# Side-chain swaps in a minibinder against a BlaI/MecI/CopY regulator

A phenylalanine on a target helix sits at the heart of this site, with other aromatic side chains nearby and charged ones farther out. The target is a BlaI/MecI/CopY family transcriptional regulator from the Bacteroidota/Chlorobiota group, possibly just one domain of it.

Target sequence: MELLTKREERIMDIFWAMKKGFVNDIIDQLPDPKPPYTTISSIVRILEEKGFVTHKAYGKIYEYTPAVSKLAYKKFALKSFITNYFDGSLENVVSFMVEEKELSEDELNDISKFIQDLKTRKK

The starting 69-residue minibinder: SPITPEEARRIIDEGLANPGNPVPPLFAAAKARNELKKQDSPEAKRLFKEVAKAFAVSLLALIKQIKAQ

Backbone model:
């Protein structure tokens, strides 16, 4: 699984909300001015190459469905973040958040347990 | 290249807005934090603290969303 770009994640958020849809359905959810169809279609093909969506053909057009759940992606993104920016160090994450104040002891404990569970379950 | 104060402010504001998808602002804040840490000006030190708060907000939001599902 790969990290999504901001644009790719915007489109996946729409697919996760709709459960399935065509490229035109994605475009309908984007703010005006609407991007060109070919721009969005190209991103959706990249998402399929990355394994985030699959398609079903209806003649000449494709209906896309998420192949990766939003929850599964969020867990992967959090694990990737800790690995890339804190070298997997729970102490560095907790130290950073304590220095910036305003977390309850319960929130700190929840974060610590959650990060530890991510590290042990993934090998 | 070094992060500009204007870019750091934008990242802080986006993270503190607490958007429905916390993943992009979390990664942006982490990158900005690392770049500001290398700078030695009083402005960079102030921005570092604000980026750290935006990062904490985004990380907590992501954890809460995962746990709620």
């Amino acid at each position: 699984m790969e990290l999504l770009t901001k644009r790719e994640e915007r489109i996946m958020d729409i697919f996760w909300a709709m459960k399935k849809g065509f490229v035109n359905d994605i475009i309908d959810q984007l703010p005006d001015p609407k991007p060109p169809y070919t721009t969005i279609s190209s991103i959706v093909r990249i998402l399929e190459e990355k394994g985030f969506v699959t398609h079903k053909a209806y003649g000449k057009i494709y209906e896309y469905t998420p192949a990766v759940s939003k929850l599964a992606y969020k867990k992967f993104a959090l694990k990737s973040f800790i690995t890339n920016y804190f070298d997997g160090s729970l102490e560095n994450v907790v130290s950073f958040m304590v220095e910036e104040k305003e977390l309850s002891e319960d929130e700190l404990n929840d974060i610590s347990k959650f990060i530890q569970d991510l590290k042990t379950r993934k090998k | 290249s070094p992060i500009t104060p204007e870019e750091a402010r934008r990242i802080i504001d986006e993270g503190l807005a607490n958007p429905g998808n916390p993943v992009p602002p979390l990664f942006a804040a982490a990158k900005a934090r690392n770049e500001l840490k290398k700078q030695d000006s009083p402005e960079a030190k102030r921005l570092f603290k604000e980026v750290a708060k935006a990062f904490a907000v985004s990380l907590l939001a992501l954890i809460k969303q995962i746990k709620a599902q």

That phenylalanine, target F81, meets the binder's second and third helices. Every structure and binding effect here is a model prediction, and none is an experimental finding. Each candidate is built on the running best, and its swaps carry forward only if it does better.

## Candidate 1: N21R and L62E

Binder N21, in a loop, hydrogen-bonds to target D13, while L62 in helix 3 rests against target K74 and L78. The modelled binder is likely far looser than the start. No reliable pose emerges, but burying a charge beside L78 is a plausible cost.

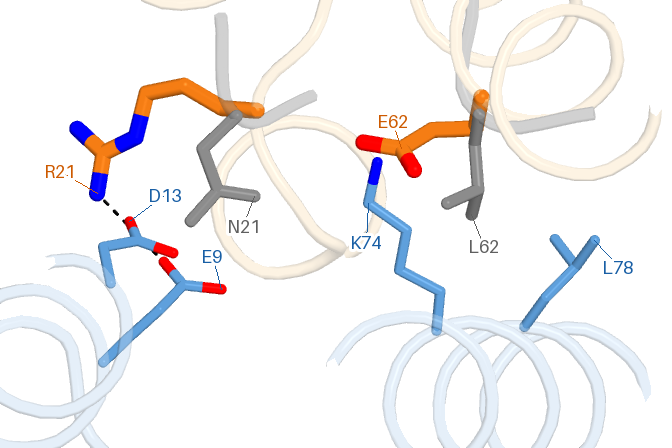
L62E and N21R near target D13, K74 and L78, with old side chains gray, new ones orange and target residues blue. Throughout, dashed lines are the polar contacts of just the one model drawn; the discussion ignores those that don't recur across predictions.

## Candidate 2: L26W, F27Q and L62S

In binder helix 2, L26 touches target F81, and F27 touches L3, A77, F81 and Y85. Binder L62 meets K74 and L78. These swaps are expected to lower affinity sharply. The binder cannot be placed with confidence, perhaps because two hydrophobic contacts turn polar while another grows bulky.

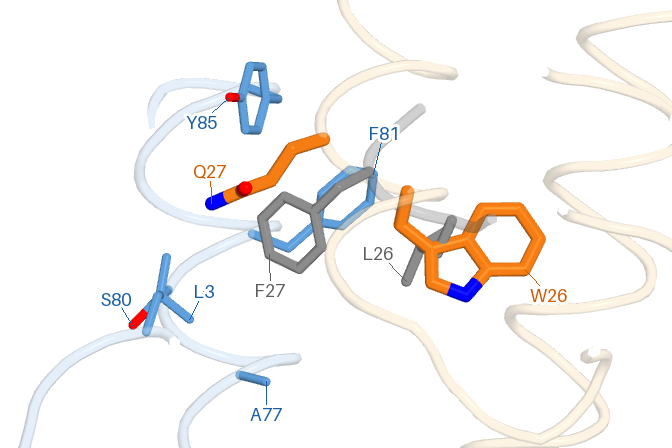
F27Q and L26W beside target L3, F81 and Y85.

## Candidate 3: K49E and Q65N

In binder helix 3, K49 grazes target E100 and Q65 hydrogen-bonds to target K74. Carrying these swaps, the binder is predicted to attach much less firmly. Its pose is uncertain, though glutamate may repel E100 and asparagine may fall short of K74.

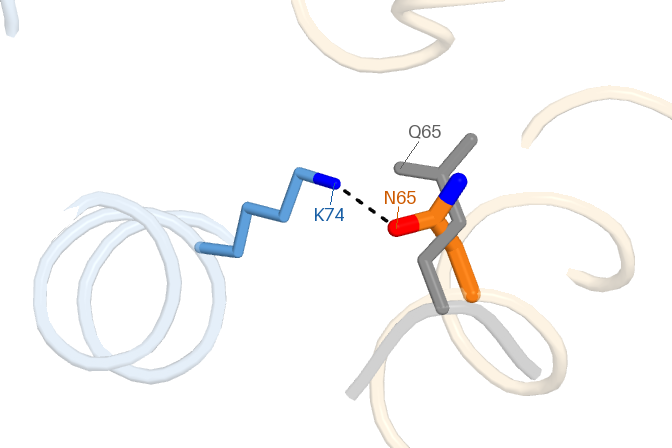
Q65N beside target K74.

## Candidate 4: A52S and V57K

Also in helix 3, binder A52 lies against target F96 and E100, while V57 has no lasting contact. Predicted binding improves, and both swaps carry forward. S52 only brushes its neighbors, but K57 reaches target E102, and binder I63 and K67 gain contacts with M97 and I111, respectively. Lysine plausibly suits this acidic stretch, although neither swap is tested alone.

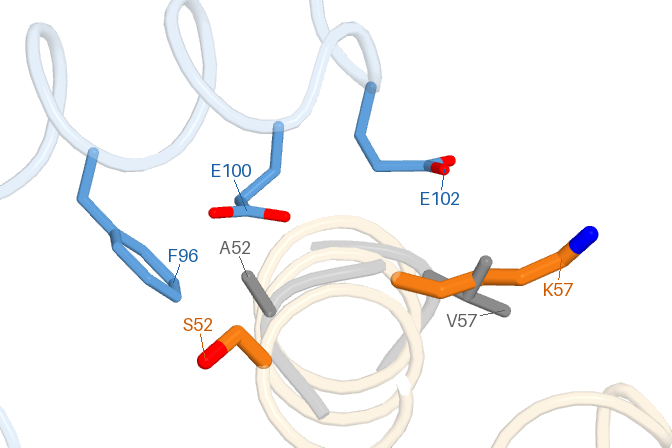
A52S and V57K near target F96, E100 and E102.

## Candidate 5: P24Y and A30Y

In helix 2, binder P24 touches target E9, and A30 nestles against target F81 and Y85. This variant's computed binding falls far below the running best. There is no trustworthy pose to inspect, but tyrosine may not fit where alanine meets those rings.

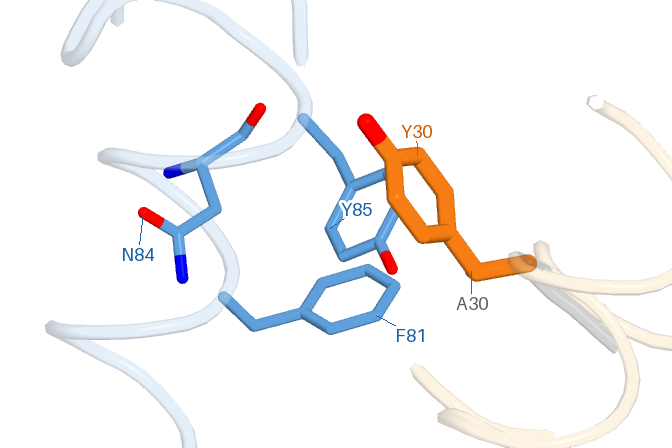
A30Y laid onto the earlier design's pose, near target F81, N84 and Y85.

## Candidate 6: L60A and Q65A

Binder L60 in helix 3 contacts target M97, E102 and I111, and Q65 bonds to target K74. The prediction is a much looser binder. A60 touches only target L103, and A65 has no stable partner. Losing packing and a hydrogen bond together probably explains the drop.

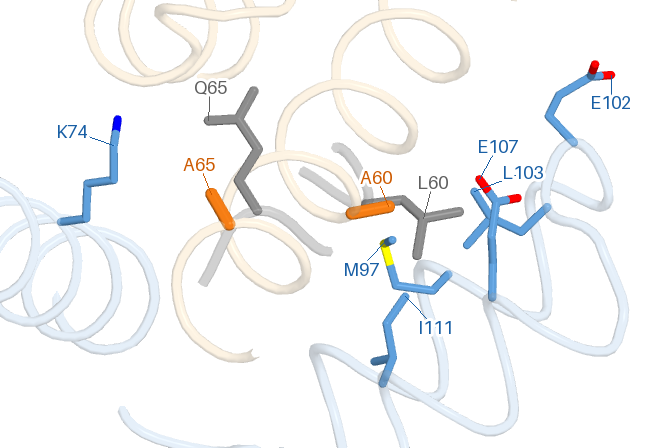
L60A and Q65A among target K74, M97, E102, L103 and I111.

## Candidate 7: P24L and L60K

Binder P24 sits against target E9, and L60 against M97, E102 and I111. The swaps are expected to raise affinity, and both are kept. L24 adds contact with target K6. K60 still touches M97 and E102, hydrogen-bonds to the E102 backbone and forms a salt bridge with target E107. Lysine may suit this mixed surface because its carbon chain packs while its tip pairs with an acid.

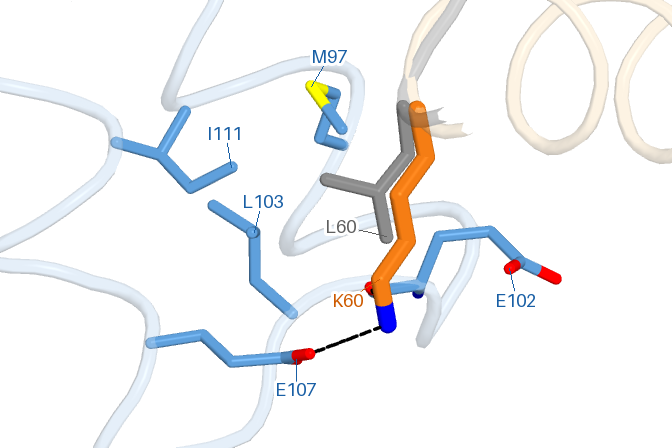
L60K among target M97, E102 and E107.

## Candidate 8: N21G and K31N

Binder N21 now hydrogen-bonds to target E9, and K31 in helix 2 skims target Y85. With these swaps, the binder is predicted to hold far less firmly. N31 gains a hydrogen bond to Y85, but G21 and binder L24 lose E9 as nearby contacts rearrange. Glycine may leave the loop too flexible.

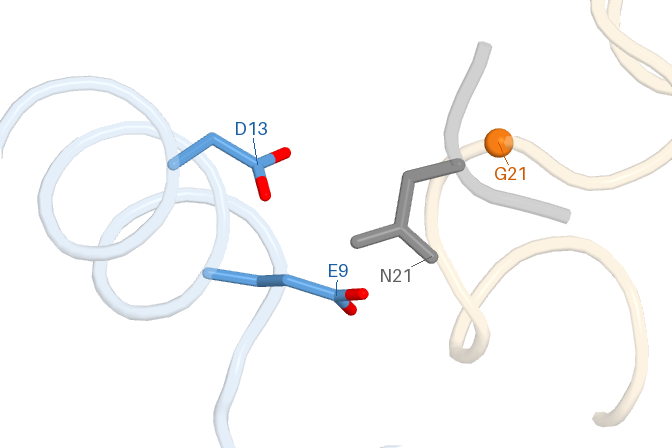
N21G near target E9 and D13.

## Candidate 9: P19L and K67M

Binder P19, in a loop, has no regular partner, while K67 in helix 3 touches target F114. Computed binding improves, so both swaps join the running best. L19 remains out of steady contact, whereas M67 spreads across target D110, I111 and F114. Added hydrophobic packing is the likelier reason, though an effect on the loop is possible.

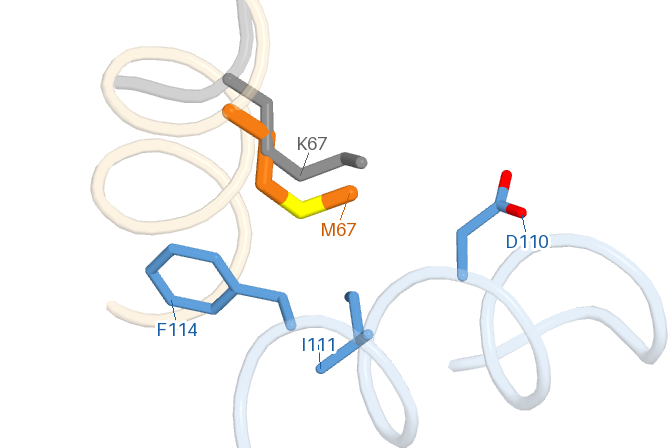
K67M beside target D110, I111 and F114.

## Candidate 10: A30R and K57N

Binder A30 faces target F81 and Y85, and K57 forms a salt bridge with target E102. The variant's predicted binding badly underperforms the running best. R30 loses Y85, N57 loses the bridge, and binder L59 comes off F81. Crowding at position 30 and the missing charge pair could both contribute.

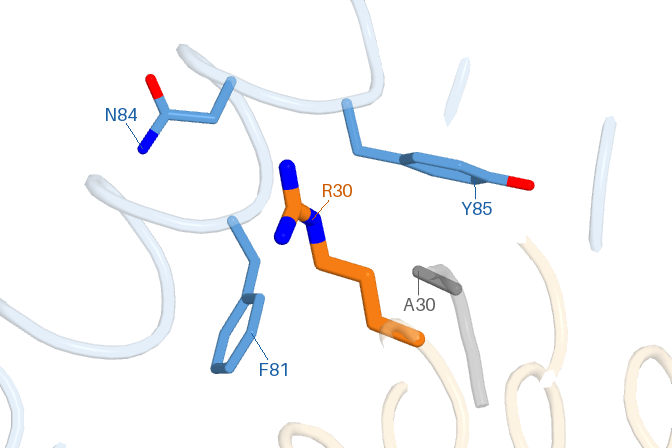
A30R near target F81, N84 and Y85.

## Candidate 11: L26H and A56G

Binder L26 touches target F81, while A56 in helix 3 tucks against target F96, E100 and E102. The modelled binder is likely far looser than the running best. H26 keeps F81, but G56 makes little contact and binder K57 loses its salt bridge. Glycine may weaken both packing and helix, and histidine may be too polar.

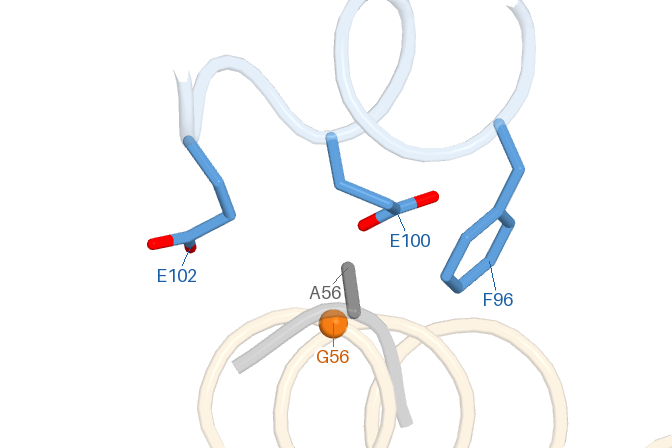
A56G beside target F96, E100 and E102.

## Candidate 12: K60E and I63V

Binder K60 engages target M97, E102 and E107, and I63, a turn along, meets target L78, I111 and F114. These swaps are expected to reduce affinity greatly. V63 keeps the same partners, but E60 puts a negative charge close to E102 and E107, making repulsion the likelier cause.

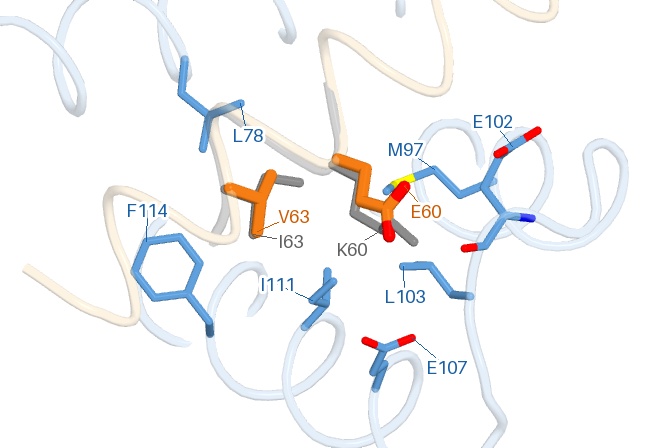
K60E and I63V among target L78, E102, E107, I111 and F114.

## Candidate 13: L24I and F27L

Binder L24 touches target K6 and E9, while F27 spans target L3, S80, F81 and Y85. Carrying both swaps, the binder is predicted to attach less firmly. I24 keeps its partners, and L27 loses S80 and Y85. That loss may matter, but so may isoleucine's weaker preference for helices.

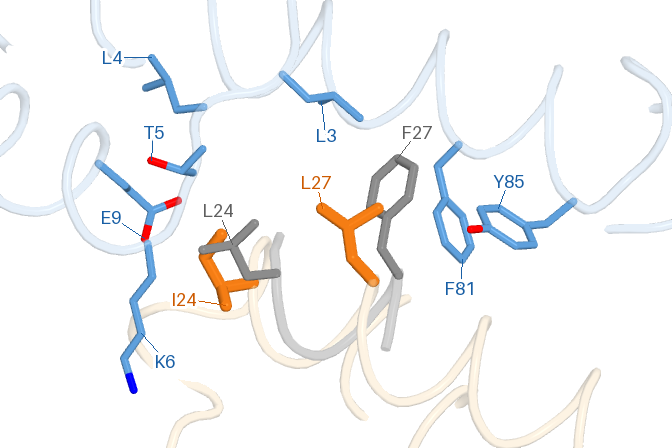
F27L and L24I near target L3, K6, E9, F81 and Y85.

## Candidate 14: K31E, F55M and Q69S

Binder K31 grazes target Y85, F55 in helix 3 meets target F81, F86 and F96, and terminal Q69 touches target L71. Predicted binding improves, and all three swaps carry forward. E31 lies against Y85 and hydrogen-bonds to it, while M55 and S69 keep their predecessors' partners. Binder K53 also gains a salt bridge with target E102. The new bonds or methionine's flexibility could be responsible.

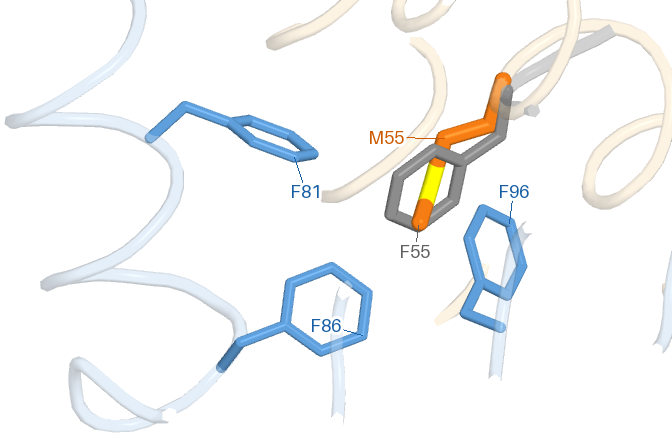
F55M among target F81, F86 and F96.

## Candidate 15: F27I and I66Q

Binder F27 covers the patch around target F81, and I66 in helix 3 sits among target L71, K74, K75, L78 and F114. This variant's modelled binding trails the running best. I27 makes only glancing contact. Q66 keeps its neighbors and bonds to the K74 backbone, which may not repay the cost of burying a polar group.

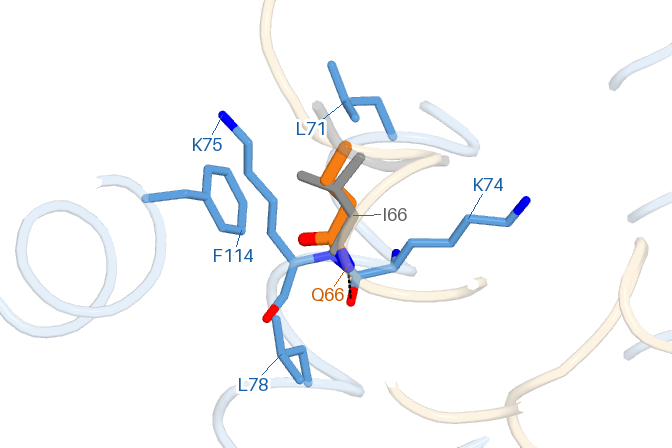
I66Q among target L71, K74, K75, L78 and F114.

## Candidate 16: N21H and M55L

Binder N21 now only brushes target E9 and D13, while M55 contacts target F81, F86 and F96. A much looser binder is predicted. H21 bonds to D13, but L55 loses F86 and binder L59 loses F96. Branched leucine may fit this aromatic cluster less well than methionine or phenylalanine.

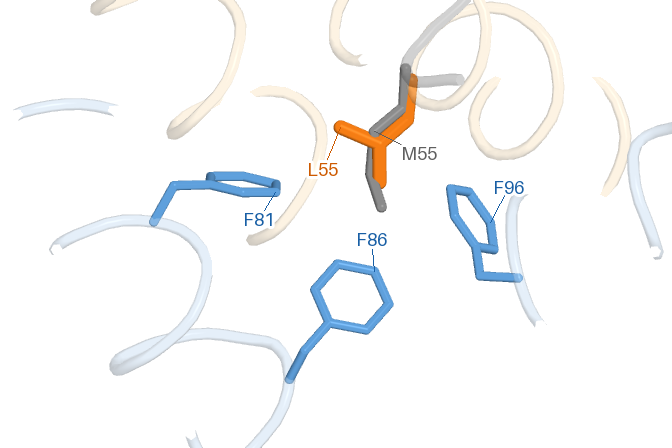
M55L among target F81, F86 and F96.

## Candidate 17: E31M and K49P

Binder E31 bonds to target Y85, and K49 lightly touches target E100. The swaps are expected to leave affinity about intact, and neither is kept. M31 gives up the hydrogen bond, suggesting that it is dispensable. P49 stays at the fringe, apparently tolerated despite proline's tendency to disrupt helices.

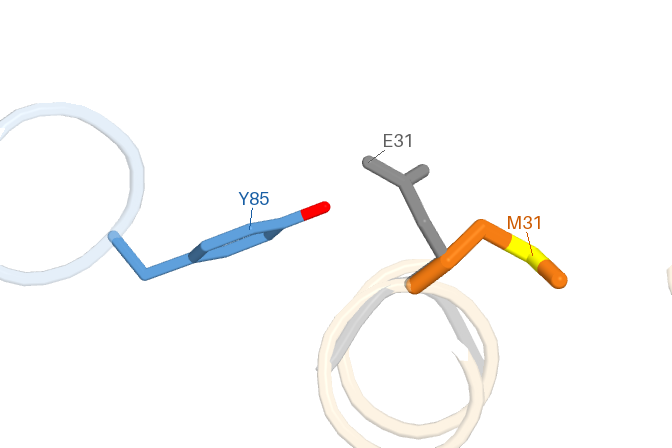
E31M beside target Y85.

## Candidate 18: F27V and E31D

Binder F27 contacts target L3, A77, S80, F81 and Y85, and E31 bonds to Y85. With these swaps, the binder is predicted to attach about as firmly, and the running best stands. D31 keeps the bond, but V27 hardly reaches the target. The contacts do not explain this tolerance, which cautions against blaming earlier losses on position 27 alone.

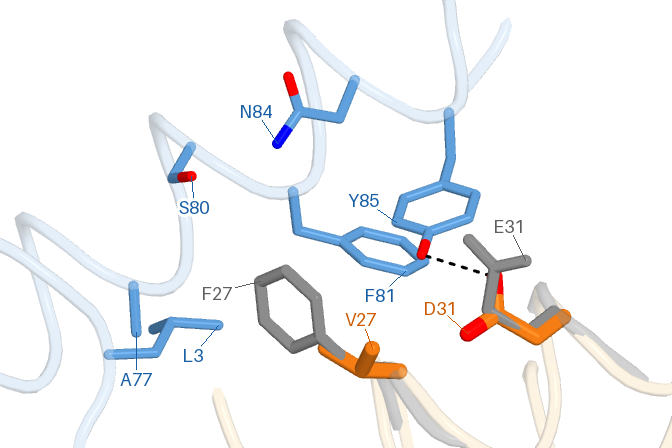
F27V and E31D near target L3, F81 and Y85.

## The resulting design

Candidate 14 is the overall best, with far stronger predicted binding than the start and a confidently modelled interface. It carries P19L, P24L, K31E, A52S, F55M, V57K, L60K, K67M and Q69S.

Its sequence: SPITPEEARRIIDEGLANLGNPVLPLFAAAEARNELKKQDSPEAKRLFKEVSKAMAKSLKALIKQIMAS

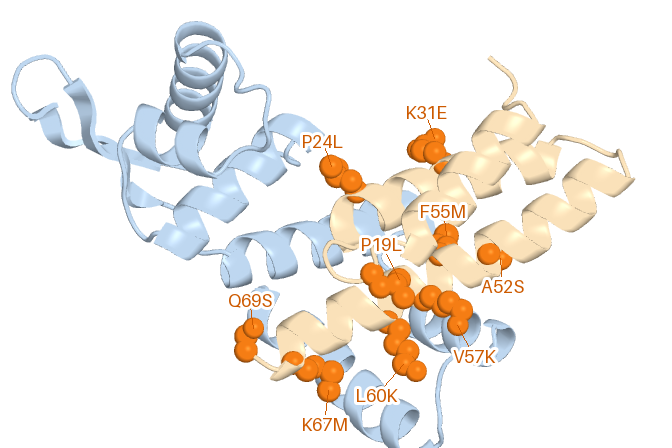
The whole final complex, with the target pale blue, the binder pale orange and side chains that differ from the start as orange spheres.

## What this target wants

Because swaps come in groups, preferences at single positions are inferences. The predictions favor a hydrophobic face over target F81, Y85, F86 and F96, built from binder L26, F27, M55 and L59, with small alanines at 30 and 56. Position 27 can take valine, at least alongside D31. Farther along helix 3, they favor nonpolar L62, I63, I66 and M67 over target L78, I111 and F114, and a glutamine at 65 to reach target K74. Near the target's acidic E100, E102 and E107, they favor binder lysines at 53, 57, 60 and 64.

The predictions argue against an acid at binder position 60, bulk at 30, glycine at 21 or 56, leucine at 55, shorter side chains at 65, and polar ones at 62 or 66.